The binder covers a mostly helical surface on a DUF721 domain-containing protein from Balneolaceae. The patch includes a short loop and mixes phenylalanine, leucine and methionine side chains with polar and charged ones.

Target sequence, possibly one domain of the protein: MRFDTPKSLSSVLEEFIEKFPQKRKLKQGMILSAFAEVVGERMASEVEDLHFEGTKLAIKVKHPSWRAEIHANRFSIAKRLNSKVKGDVVSDIIVRS

Starting nanobody (VHH): QVQLQESGGGLVQPGGSLRLSCAASGRTFDILMMSWFRQAPGKEREFVATAFWKSNETFYADSVQGRFTVSRDNAKNTVYLQMNSLKPEDTAVYYCAIIVKDDSGEYSIYWGQGTQVTVSS

Folding the sequences together gives this model.
């Protein structure tokens, strides 16, 4: 018979994050995973590549109108992404062709 | 909902090598990363290495940098830890951990039961 630990799943996740030496990288990965939720599937489907350059999120989009849309909303997008990980992980968004 | 099975642990002489495997099964739709941790008797669990699932990024604790290599096989939902130049201080139970995004969009962590690695002193 297995004895259950008193820790909740939330407590286990917090313990893991606390022991992870590069918390920023972990949160950056979570942001990449959450991107489509924030910008919507239509905008996300136009993104060719998404990666971090330091603290800046680089978004590669071929279509000029979508690049303009992302750029115009870059601060709102960054704020919403940061709220998903409860941190100031994204400092800026850079839109590239 | 996610099960992890470690294998490959054992007894090895100092300077030897071991390769650990950890296979994930169940609801593994959106894996963020798989990681290795270890816990020696009387010590807290410590980070060893991690592989991100959607990038080529890997990270290592300073104590294992250059000796251990983490790799993954995304088709098998499996992470590996190649441990070379093993030292007595590497003796520990090695745990696999996975972070997945669940159906509700929340991140969850699952842990394996661990596999014992013993490096004779």

Everything said here about binding comes from scoring predicted structures, so neither poses nor outcomes are measured. Numbering runs sequentially along each chain and follows no antibody scheme. Each trial is made from, and compared with, the best design so far, called the baseline.

## Trial 1: I99L

Binder I99, in CDR3, rests against target F16. With leucine there, predicted affinity is about unchanged, and the baseline keeps I99. L99 contacts target L13 and M30 instead, which looks like an even trade of hydrophobic contacts.

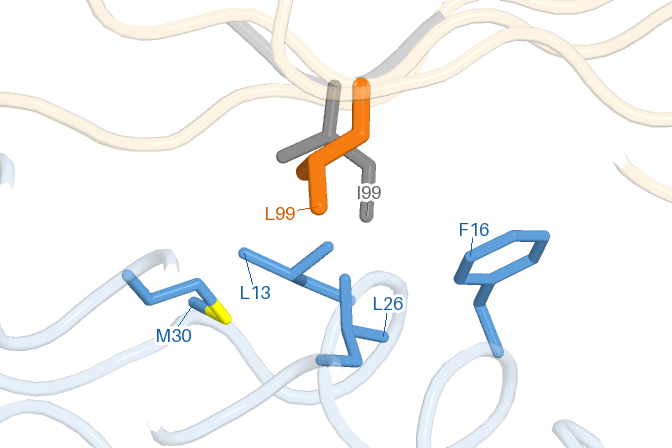
I99L with target L13, F16, L26 and M30, showing the old side chain in gray, the new one in orange and target residues in blue. Here and below, any dashes link polar atoms that lie close in one sampled model; the description keeps to bonds found in a majority of the models.

## Trial 2: M33F

In CDR1, M33 lies against target F16, F20 and L26. Phenylalanine leaves predicted affinity much as it was, so methionine stays. F33 keeps F16 and L26 but exchanges F20 for M30, suggesting that either nonpolar side chain can cover this patch.

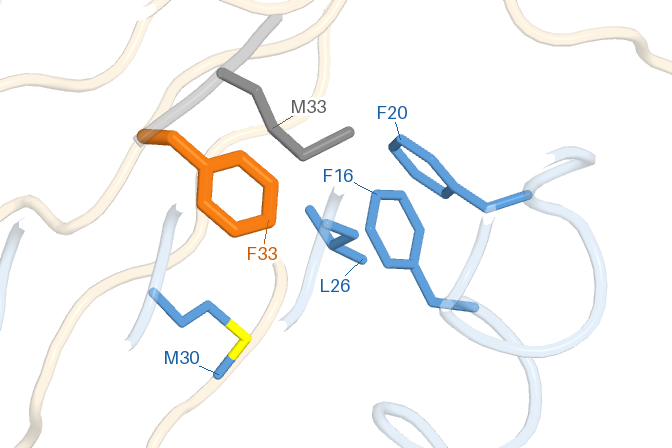
M33F beside target F16, F20, L26 and M30.

## Trial 3: I99Y

This mutation puts tyrosine in place of the CDR3 isoleucine that touches target F16. Predicted affinity decreases, and I99 remains. The variant has no reliable pose, but since leucine is tolerated, the ring may be too bulky or its hydroxyl too polar.

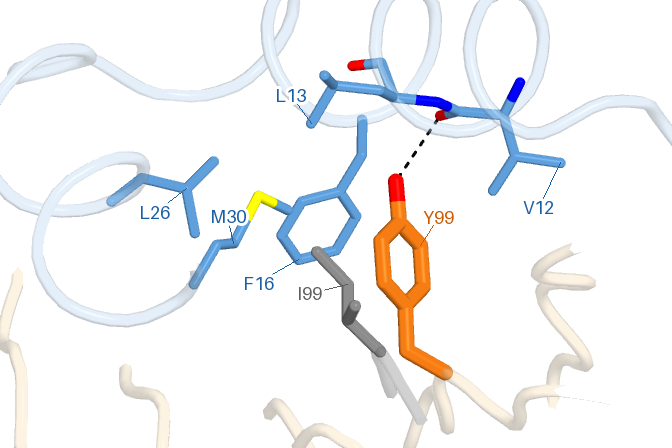
I99Y with target V12, L13, F16, L26 and M30.

## Trial 4: M33Y, A97F and Y107H

Binder M33 contacts target F16, F20 and L26, while in CDR3, A97 grazes target F16 and Y107 leans on target M30. Together the three mutations decrease predicted affinity and are dropped. The complex cannot be modelled with confidence. Added polarity or crowding could be responsible, but no single mutation can be blamed.

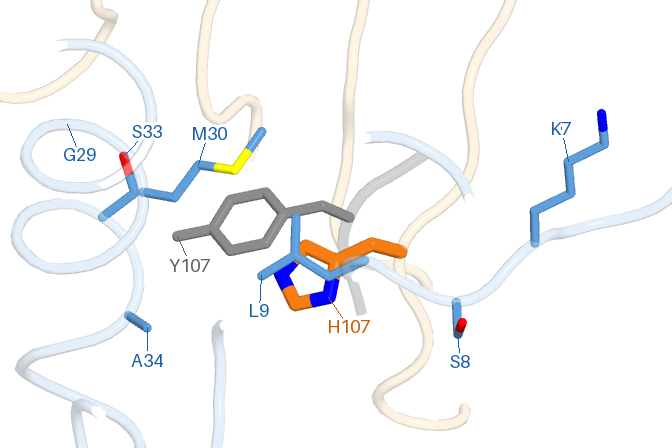
Y107H with target residues including L9, G29, M30 and S33.

## Trial 5: Y107S

Here Y107 alone changes, swapping the ring that lies on target M30 for a small polar side chain. Predicted affinity decreases, so tyrosine is retained. No dependable pose emerges, though serine is plausibly too short to cover the methionine.

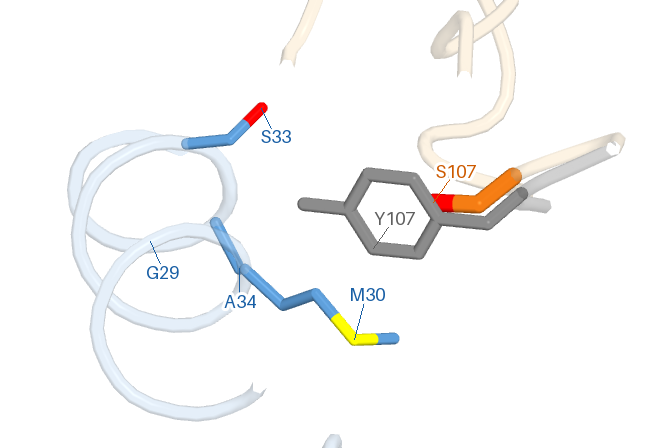
Y107S laid onto the baseline pose, with target G29, M30, S33 and A34.

## Trial 6: S35V, F59R and A97Y

S35 in CDR1 only brushes target F16 and F20, F59 in CDR2 sits on target Q22 and K25, and A97 just reaches target F16. The result is a decrease in predicted affinity, and none of the three is kept. With the pose uncertain, the cause is unresolved: arginine near a target lysine and a large ring near F16 are both candidates.

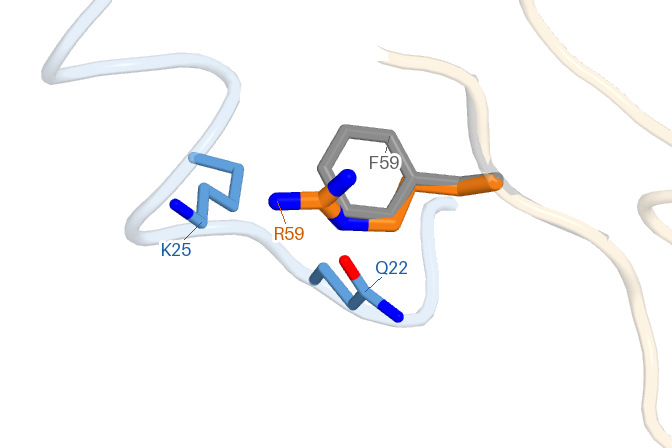
F59R laid onto the baseline pose, next to target Q22 and K25.

## Trial 7: A97R

The small CDR3 alanine at the edge of target F16 becomes a long, charged arginine. Predicted affinity decreases, and A97 stays. There is no trustworthy pose to inspect, but both bulk and charge probably fit poorly beside the target's aromatic ring.

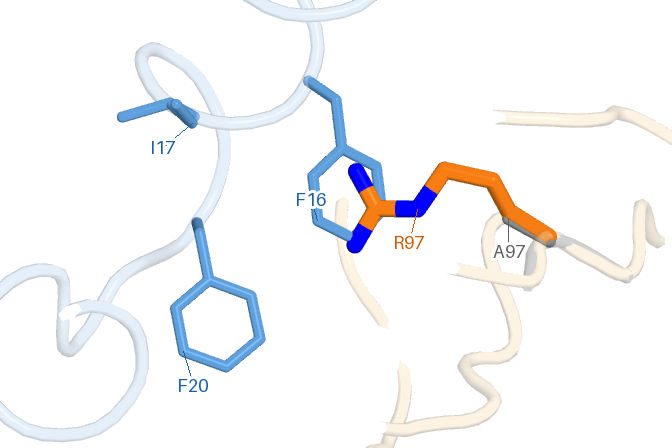
A97R laid onto the baseline pose, with target F16, I17 and F20.

## Trial 8: L32V, E57D and I109P

Binder L32 in CDR1 touches target M30, E57 in CDR2 hardly reaches target K25, and I109 in CDR3 lies on target F16. Predicted affinity increases greatly, and the triple mutant becomes the baseline.

V32 now contacts target G29 as well as M30, D57 forms a salt bridge with target K25, and P109 fits against target V12, L13 and F16. Elsewhere, binder F52 gains target F20, binder K54 gains target L32, and binder I99 gains target L26. The more compact side chains may let the surfaces settle closer, and proline may stiffen CDR3, but this trial cannot divide the credit.

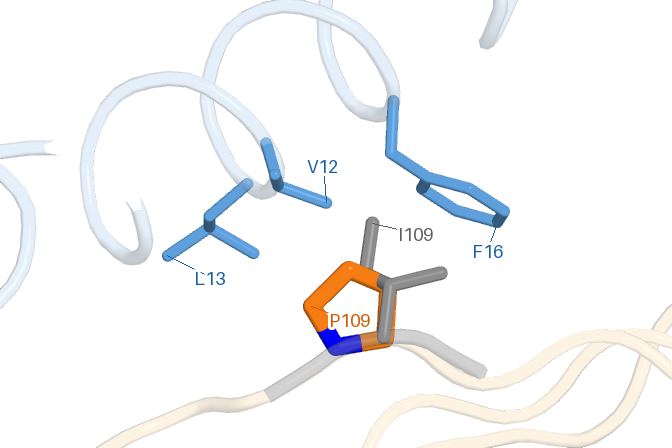
I109P with target V12, L13 and F16.

## Trial 9: I99L

In the new baseline, I99 touches target L13, F16 and L26. Changing it to leucine increases predicted affinity, and the mutation is carried forward. L99 keeps all three partners and adds target M30. Binder M33 picks up target F20, and framework residues F37 and W111 reach target K19, although F37 leaves F16.

Leucine branches farther from the backbone than isoleucine, which may suit the adjusted interface. The same mutation is neutral in trial 1, so its value depends on the surrounding design.

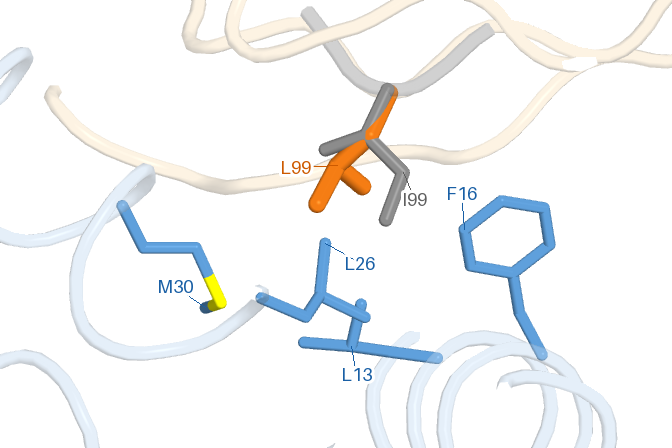
I99L among target L13, F16, L26 and M30.

## Trial 10: Y107F

Y107 now lies against target L13 and M30 and hydrogen bonds to the M30 backbone. Removing its hydroxyl makes little difference to predicted affinity, and the baseline keeps tyrosine. F107 loses the hydrogen bond, holds both packing partners and adds target K84. Taken with the serine result, this suggests that the ring matters more than the hydroxyl.

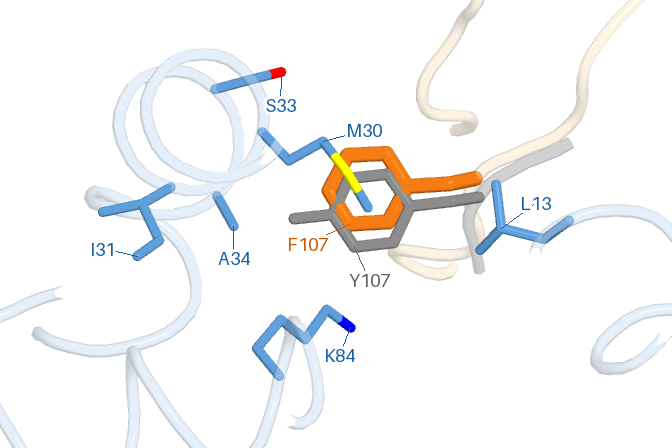
Y107F with target residues including L13, M30 and K84.

## Trial 11: I31F

Binder I31, in CDR1, makes only glancing contact with target S33. Predicted affinity decreases with phenylalanine, so the mutation is discarded. F31 finds no stable partner, and binder K54 loses target L32. The ring may disturb the neighboring loops while adding nothing to the interface.

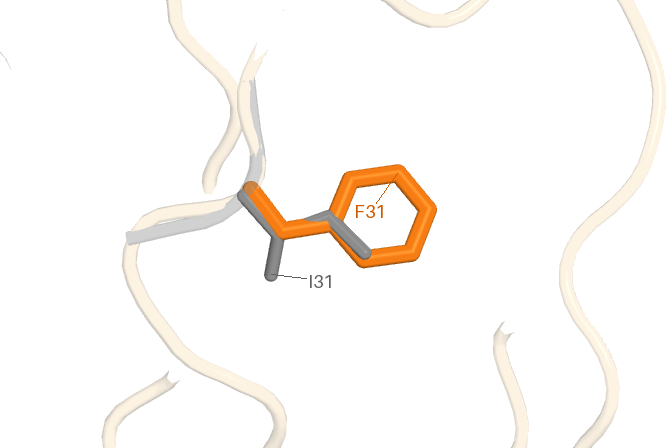
Binder mutation I31F, with no target residue close enough to be drawn.

## Trial 12: V32T

V32 sits against target G29 and M30, and threonine replaces one of its methyl groups with a hydroxyl. This decreases predicted affinity, leaving valine in place. T32 contacts target M30 and S33 and hydrogen bonds to S33, but gives up G29, while binder K54 again loses target L32. The new bond apparently does not repay the lost packing and the cost of taking a hydroxyl out of water.

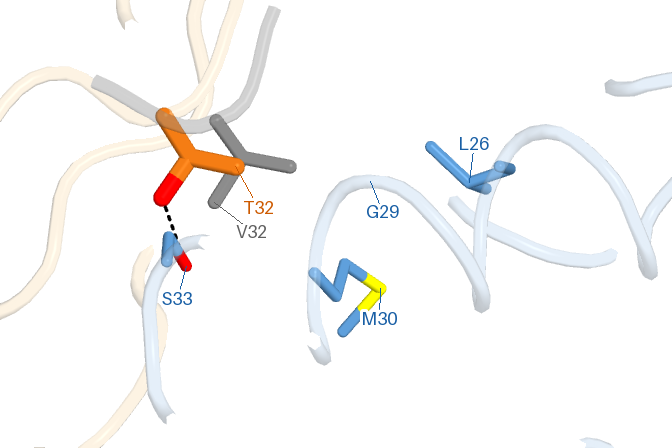
V32T with target L26, G29, M30 and S33.

## Trial 13: P109R

Arginine replaces the CDR3 proline that contacts target V12, L13 and F16. A large decrease in predicted affinity follows, and P109 stays. The binder can no longer be placed confidently. A flexible, charged side chain is probably a poor match for three hydrophobic partners, and any backbone restraint from proline is also lost.

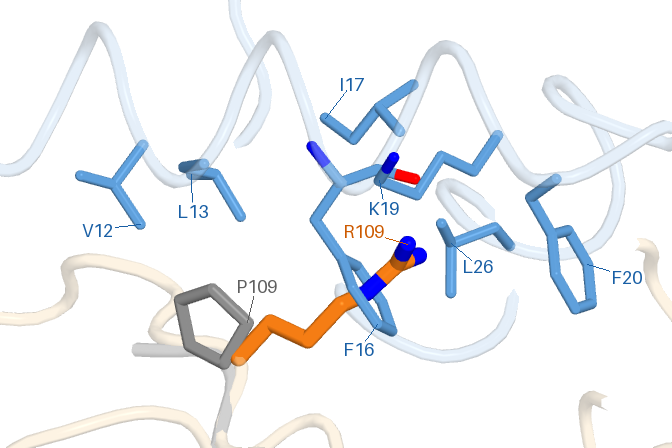
P109R laid onto the baseline pose, with target residues including V12, L13, F16 and F20.

## Trial 14: I31Y

Binder I31, which skims target S33, now becomes tyrosine. Predicted affinity decreases, and isoleucine is kept. Like F31, Y31 makes no lasting contact with the target, and binder K54 parts from target L32. The shared pattern points to aromatic bulk as the likely problem.

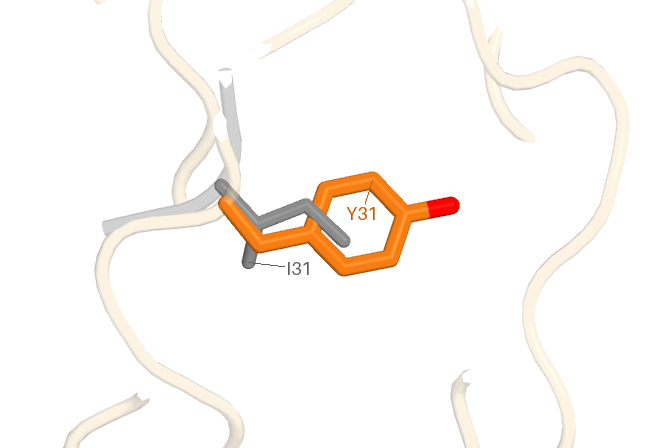
Binder mutation I31Y, with no target residue near enough to show.

## Trial 15: D57E, G105R and S108A

In the current baseline, D57 only grazes target K25. In CDR3, the G105 backbone hydrogen bonds to target K84, and S108 has no steady partner. Predicted affinity holds roughly level with all three mutations, so none is adopted.

E57 forms a salt bridge with target K25, R105 lies against target E37 in place of the K84 bond, and A108 brushes target L9. Gains and losses may cancel, or each may simply be small.

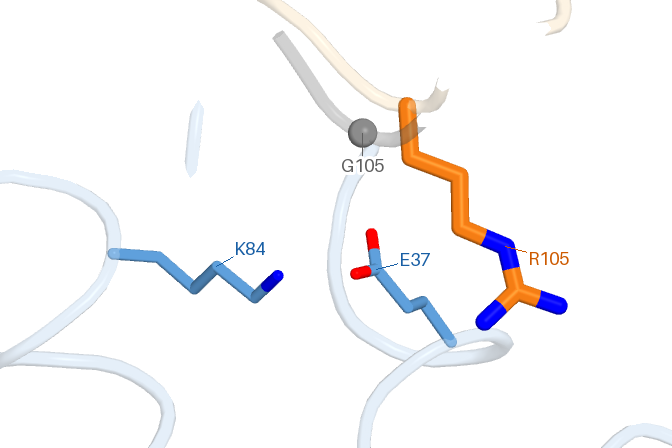
G105R with target E37 and K84.

## Trial 16: F59Y

This mutation adds a hydroxyl to the CDR2 ring resting on target Q22 and K25. There is no appreciable change in predicted affinity, and F59 remains. Y59 both touches and hydrogen bonds to K25 but loses Q22, probably an even exchange at this polar part of the site.

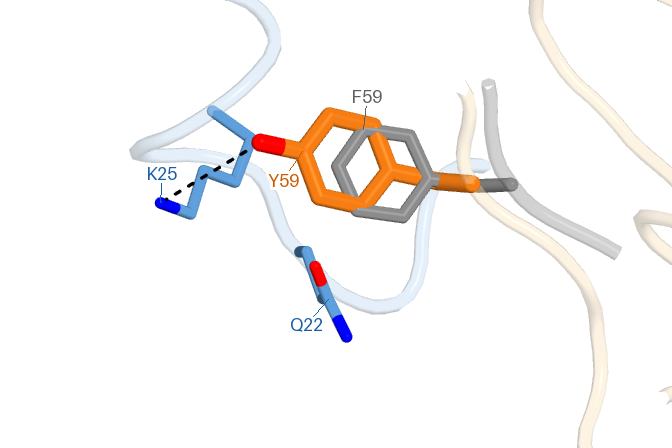
F59Y beside target Q22 and K25.

## Trial 17: F52M

F52, in CDR2, contacts target F20, K25, L26 and G29. With methionine, predicted affinity increases, making this the new baseline. M52 retains only target L26, and binder P109 loses target L13, so the contacts do not explain the gain. A flexible side chain might relieve crowding, but that is conjecture.

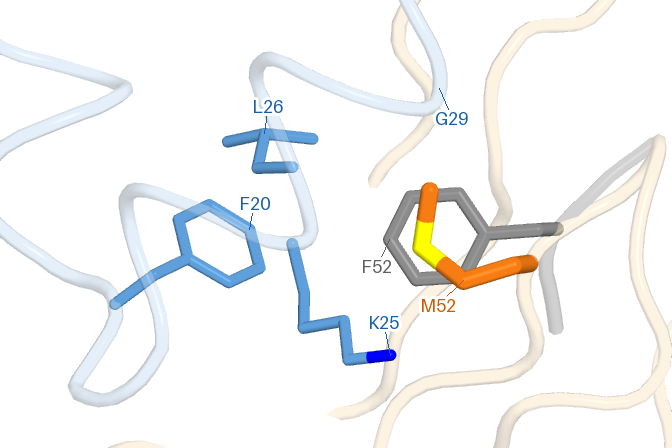
F52M with target F20, K25, L26 and G29.

## What the target wants from a binder

The best design carries L32V, F52M, E57D, I99L and I109P, and its predicted affinity is far higher than that of the starting nanobody.

Final sequence: QVQLQESGGGLVQPGGSLRLSCAASGRTFDIVMMSWFRQAPGKEREFVATAMWKSNDTFYADSVQGRFTVSRDNAKNTVYLQMNSLKPEDTAVYYCAILVKDDSGEYSPYWGQGTQVTVSS

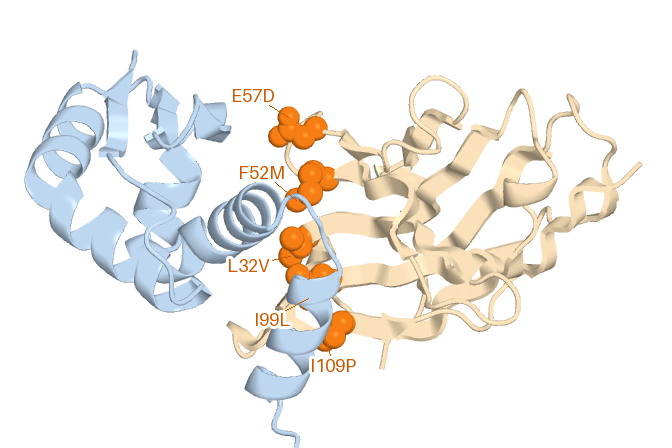
The whole final complex, with the target in pale blue, the binder in pale orange and side chains that differ from the start as orange spheres.

The predictions favor close hydrophobic coverage of target F16, F20, L26 and M30. In the confidently modelled final interface, binder M33, A97, L99, P109 and W111 surround F16, while M33, S35, F37 and F47 cover F20. Binder M33 and M52 meet L26, and V32, L99 and Y107 meet M30. Salt bridges flank this core, from binder D57 to target K25 and from binder K101 to target E37.

The favored binder side chains are mostly compact or flexible and nonpolar: valine at 32, methionine at 52, alanine at 97, leucine at 99 and proline at 109. Position 107 does about equally well with tyrosine or phenylalanine, as does 59.

The predictions argue against aromatic rings at binder position 31, tyrosine at 99, arginine at 97 or 109, threonine at 32 and serine at 107. They also give little reason to chase extra hydrogen bonds, since those added at 32 and 59 bring no increase in predicted affinity.